# Substitutions in an antibody Fv against an ArnR1-like winged helix-turn-helix protein

The target is an ArnR1-like winged helix-turn-helix domain-containing protein from Sulfolobaceae.

Target sequence: MMSNMGIRRERIEIIYIILNGCKEGSKKTKLMYSSGLNYQVFMRYISELENLGLIKFENGSYFLTEKGEKTLELITEYMKTRNRLMEMRRYLSELLKS

Starting Fv, numbered sequentially along each chain: VH: EVKLVESGEGLVKPGGSLKLSCAASGFTFSVYPMSWVRQTPEKRLDWVAYITGLGSNTYYADTVKGRFTISRDNARNTLYLQMSSLKSEDTAMYYCTRIDNRLFYFEMDVWGTGTTVTVSS VL: DIVMTQSQKFMSTSVGDRVSVTCKASQNVFSYLAWYQQKSGQSPKVVIYSVSSRHSGVPDRFTGSGSGTDFTLTISNVQSEDLAEYFCHQDYNYPETFGGGTKLEIK

Modelled complex:
Amino acid sequence: MMSNMGIRRERIEIIYIILNGCKEGSKKTKLMYSSGLNYQVFMRYISELENLGLIKFENGSYFLTEKGEKTLELITEYMKTRNRLMEMRRYLSELLKS
Amino acid sequence: EVKLVESGEGLVKPGGSLKLSCAASGFTFSVYPMSWVRQTPEKRLDWVAYITGLGSNTYYADTVKGRFTISRDNARNTLYLQMSSLKSEDTAMYYCTRIDNRLFYFEMDVWGTGTTVTVSS
Amino acid sequence: DIVMTQSQKFMSTSVGDRVSVTCKASQNVFSYLAWYQQKSGQSPKVVIYSVSSRHSGVPDRFTGSGSGTDFTLTISNVQSEDLAEYFCHQDYNYPETFGGGTKLEIK
Repeated sequence: MMSNMGIRRERIEIIYIILNGCKEGSKKTKLMYSSGLNYQVFMRYISELENLGLIKFENGSYFLTEKGEKTLELITEYMKTRNRLMEMRRYLSELLKS
Repeated sequence: EVKLVESGEGLVKPGGSLKLSCAASGFTFSVYPMSWVRQTPEKRLDWVAYITGLGSNTYYADTVKGRFTISRDNARNTLYLQMSSLKSEDTAMYYCTRIDNRLFYFEMDVWGTGTTVTVSS
Repeated sequence: DIVMTQSQKFMSTSVGDRVSVTCKASQNVFSYLAWYQQKSGQSPKVVIYSVSSRHSGVPDRFTGSGSGTDFTLTISNVQSEDLAEYFCHQDYNYPETFGGGTKLEIK
């Protein structure tokens, strides 16, 4: 469980990428491409985010809802802090290597 | 089409106050964090303040903390910098900047044209 | 505060040359290093972010390199439009800070 911090992409990171991709609206194919997910996995995330009320589909594109914008702001600040901590932790690991 | 235009330039005496505005257009304002950066007469760039897209968090340079307030009105697509207790060291060209988050790295990808603040006795 | 030092205030070069602008941080800034270009009479614009990533529309002749505390912006095959002042910037820790700038002149 504690080692999951080292896996390539966590669920919250994928949610961040999708929400961030919707900032100016995004067509499905462009959003899927930027996420790097296959269609089945991508549509599962999209369905979840729509069900949570974070994104909406309008005029052929996905957009953030008001709740989606609030969520993106929080995830963005969280990822900023987390990434800086992870880089410092990696650096400490190199210094403590025997 | 993405555009930032500052206004509110002025000549003020030390201890005075001034409010700068930055009008944004061509993008969804509320989803971008914003900053103020100033350029001194010696051409040095000083970061001044940062605000999140919805305004939940603000950060300030130590040299302006307690004297300057960054704020935004997302309904009017406008960023503000309220300056008080101004000092001669605050003399600069003030830029507003849009911050884009490129895969966890922040960059000031759009800069305004700048507005001049002069503080002299 | 993290002090960003650009030891060369002025650099002269010729069209077609290769020039390198250096930046030294007073402590490790990891990958949170960017380069900004400011031409005379204009606002700054970002050219490199995350040490080595080019901003959209920036020519391939601009390359960023370095790590930790020592960073370099290299301009290969310098063009006359590269006449500008170049600033490094860190946003690892608040306050964000800029280097003092390096003015590139084209002979």

All structures and binding effects are predictions, not measurements, and may be mistaken.

## Round 1: heavy-chain Tyr32Gln

Tyr32Gln in CDR-H1 is predicted to be very harmful. The tyrosine rests against target Lys23 and hydrogen-bonds to Glu24. The variant cannot be placed reliably on the target, so its contacts are unknown, but the aromatic ring may be needed here. The starting Fv remains the template, the best design so far.

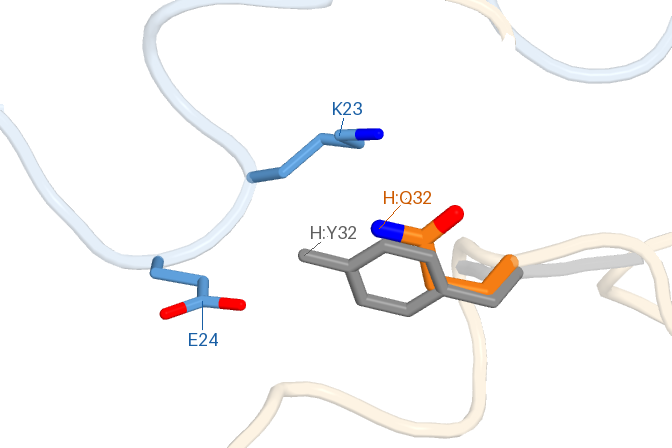
Heavy-chain Tyr32Gln near target Lys23 and Glu24, with the old side chain gray, the new one orange and target residues blue. Throughout, dashed lines are the polar contacts of just the one model drawn; the description keeps to bonds found in a majority of the models.

## Round 2: heavy-chain Phe104Tyr

The modelled interaction gets stronger with Phe104Tyr in CDR-H3. Phenylalanine contacts target Glu13, Tyr16, Met79 and Asn83. Tyrosine keeps all but Tyr16 and hydrogen-bonds to Glu13, so its hydroxyl probably suits these partly polar surroundings. New hydrogen bonds also link heavy-chain Leu103 to target Tyr16, and light-chain Ser31 and Tyr32 to target Glu87 and Arg84, respectively. The variant becomes the template.

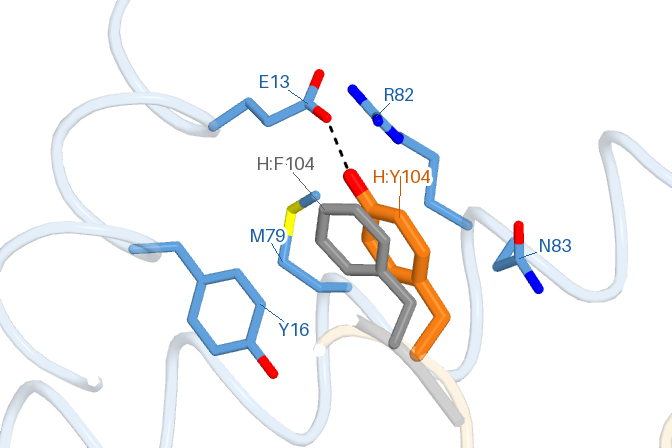
Heavy-chain Phe104Tyr with target Glu13, Tyr16, Met79, Arg82 and Asn83.

## Round 3: heavy-chain Leu54Ile

Leu54Ile in CDR-H2 is predicted to be harmless, with no evident gain. Both isomers lie against target Lys70 and Glu73 and bond to Glu73 through the backbone, consistent with an even exchange. The template keeps leucine.

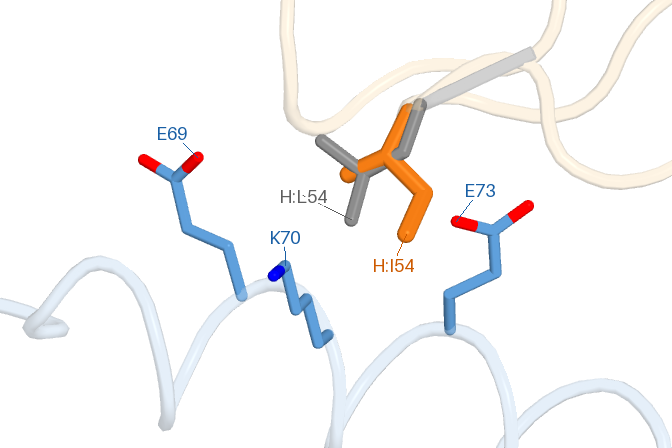
Heavy-chain Leu54Ile with target Glu69, Lys70 and Glu73.

## Round 4: heavy-chain Asn57Leu + Asn101Glu

The predicted effect of this pair is strongly negative. Asn57 in CDR-H2 only grazes target Glu77, while Asn101 in CDR-H3 hydrogen-bonds to target Tyr16. No dependable binding geometry emerges for the variant, and this round cannot apportion the loss. Both substitutions are dropped.

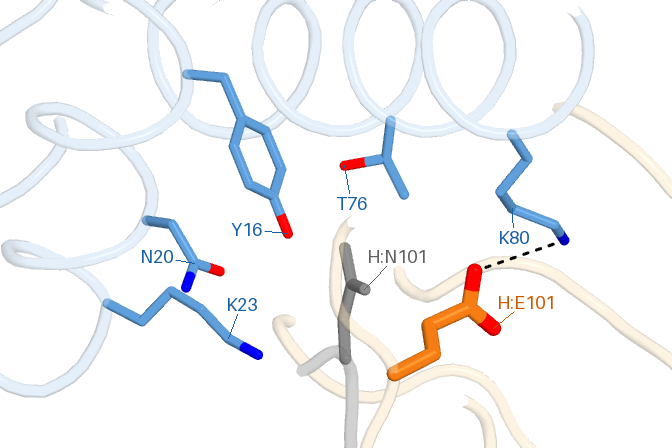
Heavy-chain Asn101Glu with target Tyr16, Asn20, Lys23, Thr76 and Lys80.

## Round 5: heavy-chain Thr28Lys + heavy-chain Gly55Leu + light-chain Asn28Leu

Together these substitutions are predicted to be helpful. In CDR-H1, Lys28 keeps the backbone bond to target Glu24 and trades threonine's side-chain bond for a salt bridge with Glu69. In CDR-H2, Gly55 scarcely reaches target Glu73, whereas Leu55 covers Lys70, Glu73 and Leu74 and adds a backbone bond to Glu73. In CDR-L1, Leu28 turns a marginal contact with target Tyr91 into packing.

Elsewhere, heavy-chain Leu54 shifts from target Glu73 toward Glu66, heavy-chain Ser56 loses its bond to Glu73, and heavy-chain Tyr104 switches its hydrogen bond from target Glu13 to Arg82. Charge pairing and added nonpolar contact may both contribute, and all three substitutions enter the template.

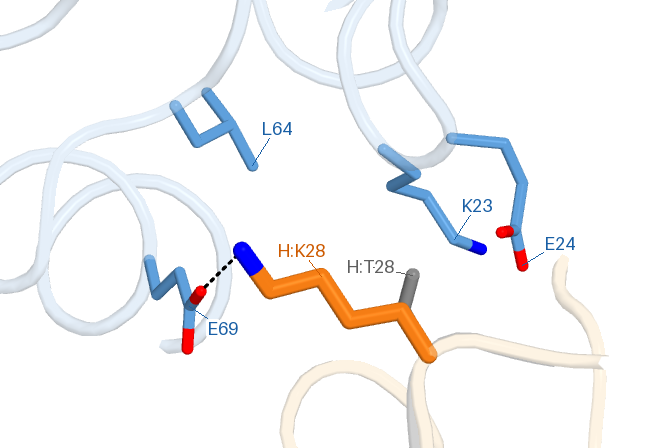
Heavy-chain Thr28Lys with target Lys23, Glu24, Leu64 and Glu69.

## Round 6: light-chain Leu28Ala

Shortening Leu28 to alanine weakens the modelled interaction. Packing against target Tyr91 disappears, as does the distant bond from heavy-chain Tyr104 to target Arg82. A methyl group seems too short to reach the Tyr91 ring, so leucine stays.

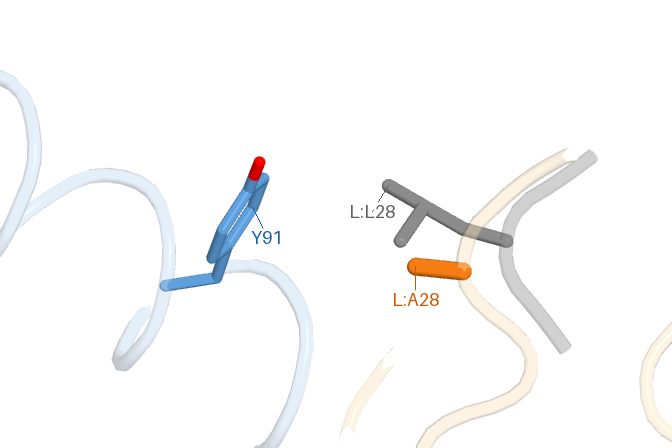
Light-chain Leu28Ala beside target Tyr91.

## Round 7: heavy-chain Asn57Leu

On its own, Asn57Leu is predicted to be very harmful. Asparagine now just brushes target Glu73, and leucine has no lasting contact. Heavy-chain Leu54, heavy-chain Tyr104 and light-chain Asn93 lose contacts with target Glu66, Arg82 and Arg84, respectively, although light-chain Asp91 gains a backbone bond to Arg84.

The direct contacts do not explain so large a loss; asparagine may support the loop's shape. This substitution could also account for round 4, leaving Asn101Glu unresolved. The template is unchanged.

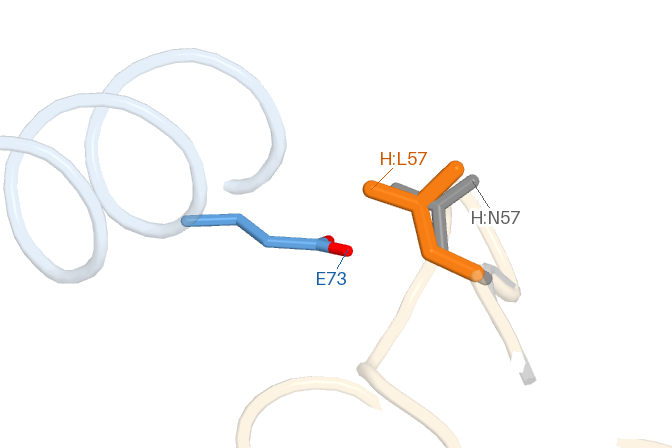
Heavy-chain Asn57Leu near target Glu73.

## Round 8: light-chain Phe30Met

Phe30Met in CDR-L1 leaves the modelled interaction about as strong as before. Methionine covers the same target residues, Glu87, Met88 and Tyr91, suggesting that nonpolar bulk suffices without a ring. The bond from heavy-chain Tyr104 to target Arg82 lapses at no apparent cost. Phenylalanine is retained.

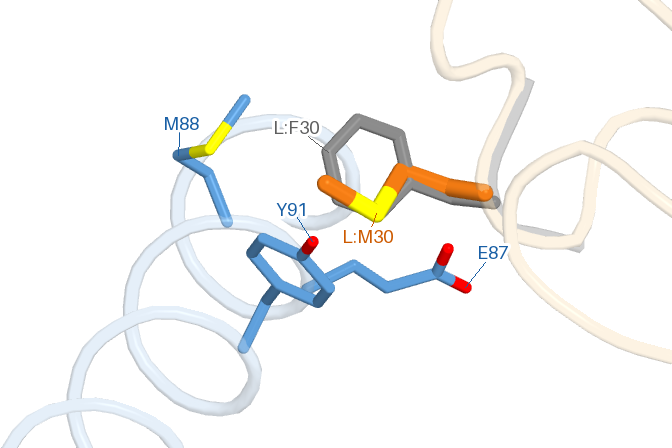
Light-chain Phe30Met with target Glu87, Met88 and Tyr91.

## Round 9: heavy-chain Ser30Met + Asp100Glu + Phe106His

The modelled interaction gets much weaker with this combination. In CDR-H1, Met30 forfeits serine's hydrogen bond to target Glu69. In CDR-H3, Glu100 preserves the salt bridge with target Lys23, while His106 lies against target Lys80 instead of Thr76. Heavy-chain residues 103 and 104 gain contacts, but CDR-H2 loses some with target Glu66, Lys70 and Glu73. The Fv may sit differently, though no single substitution can be blamed. None is kept.

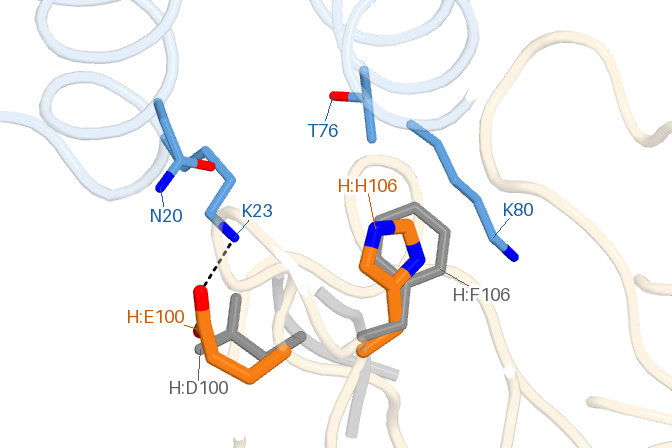
Heavy-chain Asp100Glu + Phe106His with target Asn20, Lys23, Thr76 and Lys80.

## Round 10: light-chain Asp91Tyr

Asp91Tyr in CDR-L3 has a negative predicted effect. Neither side chain steadily contacts the target in this template. Light-chain Tyr32 gains packing on target Glu87, but heavy-chain Tyr32 and Asp100 lose contacts with target Lys23, and heavy-chain Thr52 loses packing on target Glu73. The bulky ring may disturb neighboring loops indirectly. Aspartate stays.

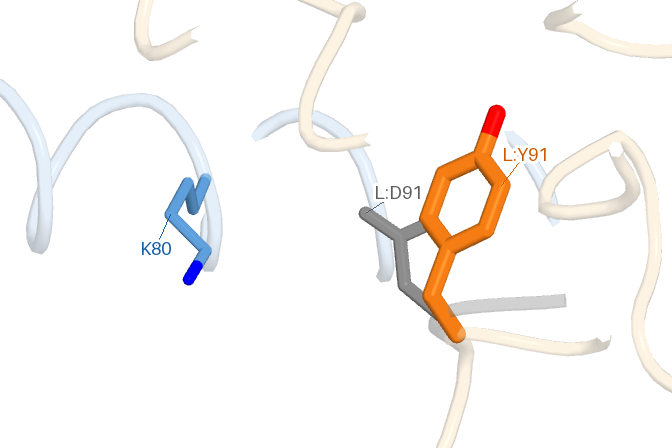
Light-chain Asp91Tyr near target Lys80.

## Round 11: heavy-chain Leu103Tyr

For Leu103Tyr in CDR-H3, the predicted effect is neutral. Leucine packs against target Tyr16 and bonds to it through the backbone, whereas tyrosine hardly meets it. Heavy-chain Tyr104 swaps target Arg82 for Glu13 as its bonding partner, and heavy-chain Asp100 loses its salt bridge with target Lys23. Leucine's contacts thus appear dispensable, but the template is unchanged.

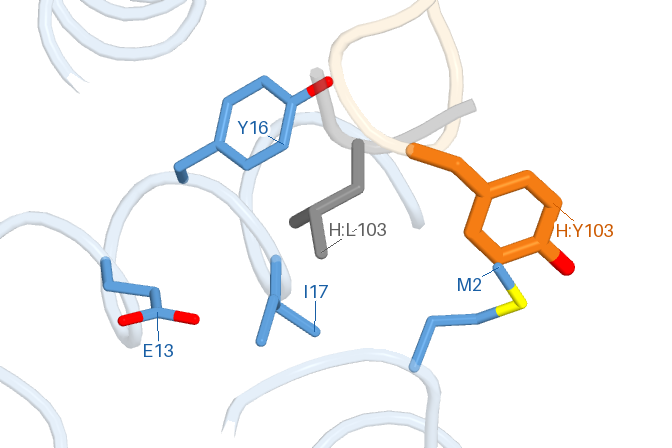
Heavy-chain Leu103Tyr with target Met2, Glu13, Tyr16 and Ile17.

## Round 12: heavy-chain Phe106Gln + light-chain Tyr32Asn

This pair is predicted to be harmful. Gln106 exchanges packing on target Thr76 for a hydrogen bond to Lys80. In CDR-L1, Tyr32 lies along target Arg84 and bonds to its backbone and to Asn83, while the shorter asparagine only skims Glu87. Heavy-chain Asn101 gains a bond to target Glu77, but heavy-chain contacts with target Lys23, Glu73 and Met79 are lost. The polar gains apparently cannot replace two aromatic rings, whose separate contributions are unknown. Neither substitution is adopted.

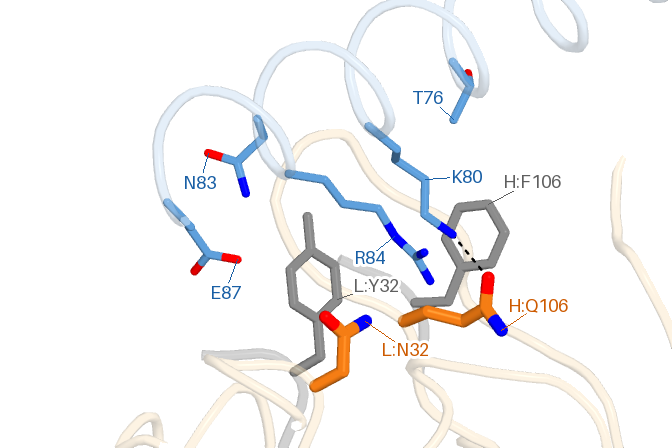
Heavy-chain Phe106Gln + light-chain Tyr32Asn with target Thr76, Lys80, Asn83, Arg84 and Glu87.

## Round 13: heavy-chain Leu54Ile

In the current template, Leu54Ile is predicted to be helpful. Both residues contact target Glu66, Glu69 and Lys70 and bond to Glu73 through the backbone. Heavy-chain Thr52 and Tyr104 lose contacts with target Glu73 and Arg82, respectively, so the contacts do not explain the gain. Isoleucine's branching may fit better beside heavy-chain Leu55, which was glycine in round 3. Ile54 joins the template.

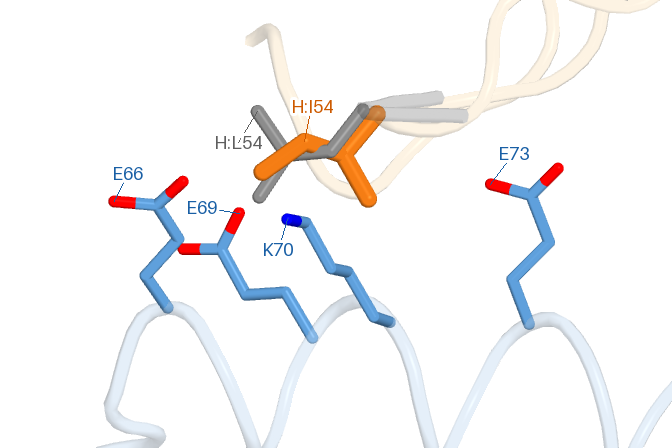
Heavy-chain Leu54Ile with target Glu66, Glu69, Lys70 and Glu73.

## Round 14: heavy-chain Leu55Lys

Lysine at position 55 makes the modelled interaction weaker. It keeps the contacts with target Glu73 but gives up Lys70 and Leu74, and heavy-chain Ile54 loses target Glu66. No salt bridge forms despite the nearby glutamates. The site seems to favor nonpolar packing, and Leu55 remains.

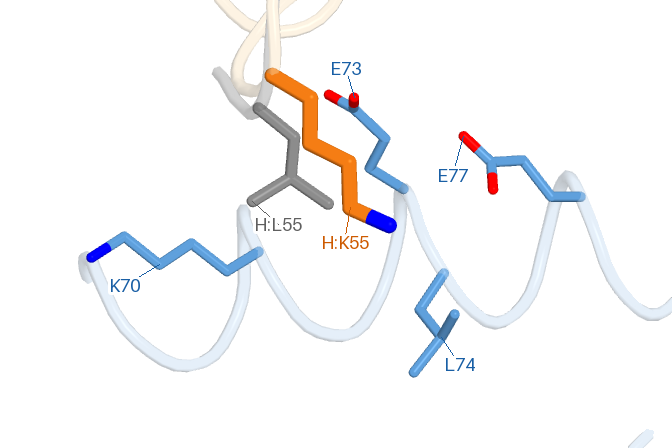
Heavy-chain Leu55Lys with target Lys70, Glu73, Leu74 and Glu77.

## Round 15: heavy-chain Ile54Phe

The predicted effect of Ile54Phe is negative. Phenylalanine retains the packing on target Glu66, Glu69 and Lys70 and the backbone bond to Glu73, and heavy-chain Asn101 gains contact with target Thr76. These contacts reveal no cause, though a rigid ring may fit less well than an aliphatic group. Isoleucine is kept.

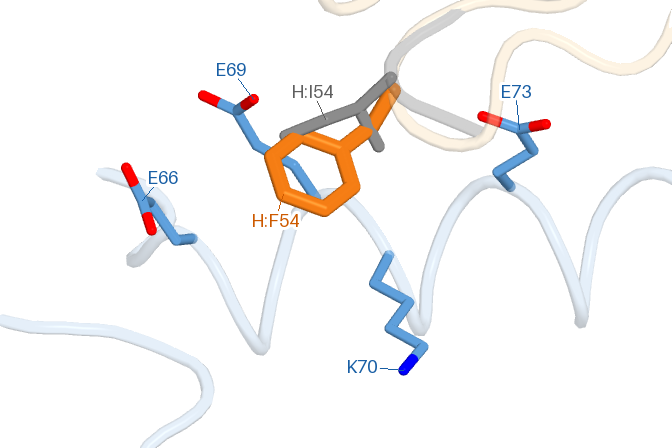
Heavy-chain Ile54Phe with target Glu66, Glu69, Lys70 and Glu73.

## Round 16: heavy-chain Ser56Tyr + Leu103Asp

The modelled interaction gets stronger with this pair. Tyr56 in CDR-H2, like serine, makes only a glancing contact with target Glu73. Asp103 loses the backbone bond to target Tyr16 and finds no steady partner. Heavy-chain Thr52 regains packing on target Glu73, while heavy-chain Ile54 loses target Glu66. The contacts leave the gain unexplained, and neither substitution can be credited alone. Both are adopted.

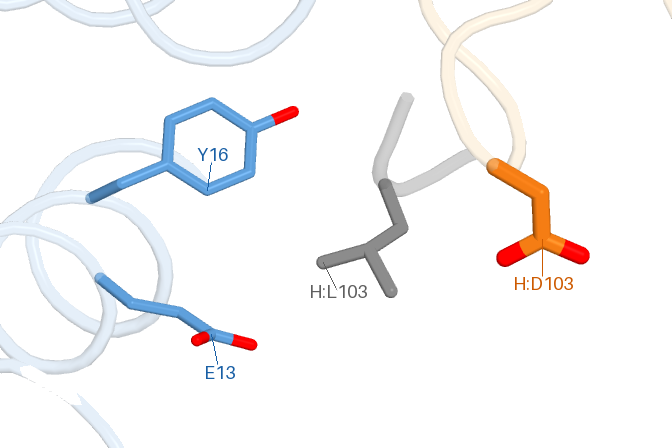
Heavy-chain Leu103Asp near target Glu13 and Tyr16.

## Final design

The round 16 variant is the best overall, with a confidently modelled interface and much stronger predicted binding than the starting Fv. It carries heavy-chain Thr28Lys + Leu54Ile + Gly55Leu + Ser56Tyr + Leu103Asp + Phe104Tyr and light-chain Asn28Leu.

Final sequence: VH: EVKLVESGEGLVKPGGSLKLSCAASGFKFSVYPMSWVRQTPEKRLDWVAYITGILYNTYYADTVKGRFTISRDNARNTLYLQMSSLKSEDTAMYYCTRIDNRDYYFEMDVWGTGTTVTVSS VL: DIVMTQSQKFMSTSVGDRVSVTCKASQLVFSYLAWYQQKSGQSPKVVIYSVSSRHSGVPDRFTGSGSGTDFTLTISNVQSEDLAEYFCHQDYNYPETFGGGTKLEIK

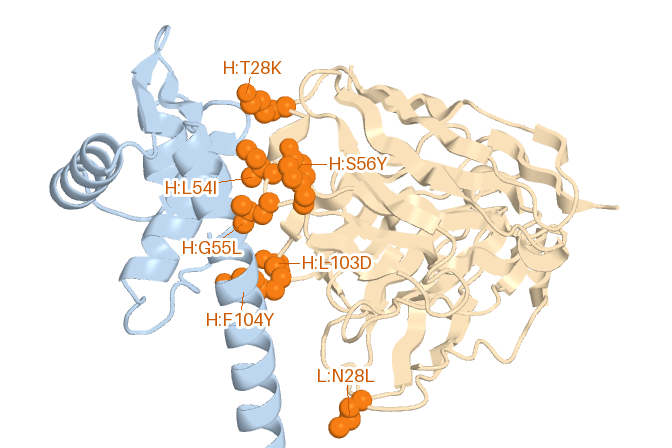
The final complex, with the target pale blue, the Fv pale orange and side chains that differ from the start as orange spheres.

## What the predictions favor

Along target Glu69 to Leu74, the predictions favor aliphatic heavy-chain residues, Ile54 and Leu55, with CDR-H2 backbone bonds to Glu73. Target Lys23 and Glu24 suit the ring and hydroxyl of heavy-chain Tyr32. Nearby, heavy-chain Lys28 and Asp100 pair with target Glu69 and Lys23, though neither is tested alone.

Target Met79 and Asn83 favor tyrosine over phenylalanine at heavy-chain 104. Heavy-chain Phe106 and light-chain Tyr32 cover target Thr76, Lys80 and Arg84, and replacing both with amides is unfavorable. Around target Met88 and Tyr91, nonpolar bulk is preferred: leucine at light-chain 28, and phenylalanine or methionine at light-chain 30.

The predictions argue most strongly against glutamine at heavy-chain 32, leucine at heavy-chain 57 and the round 9 combination. They also disfavor phenylalanine at heavy-chain 54, lysine at heavy-chain 55, alanine at light-chain 28 and tyrosine at light-chain 91, where the final design's aspartate forms a salt bridge with target Lys80.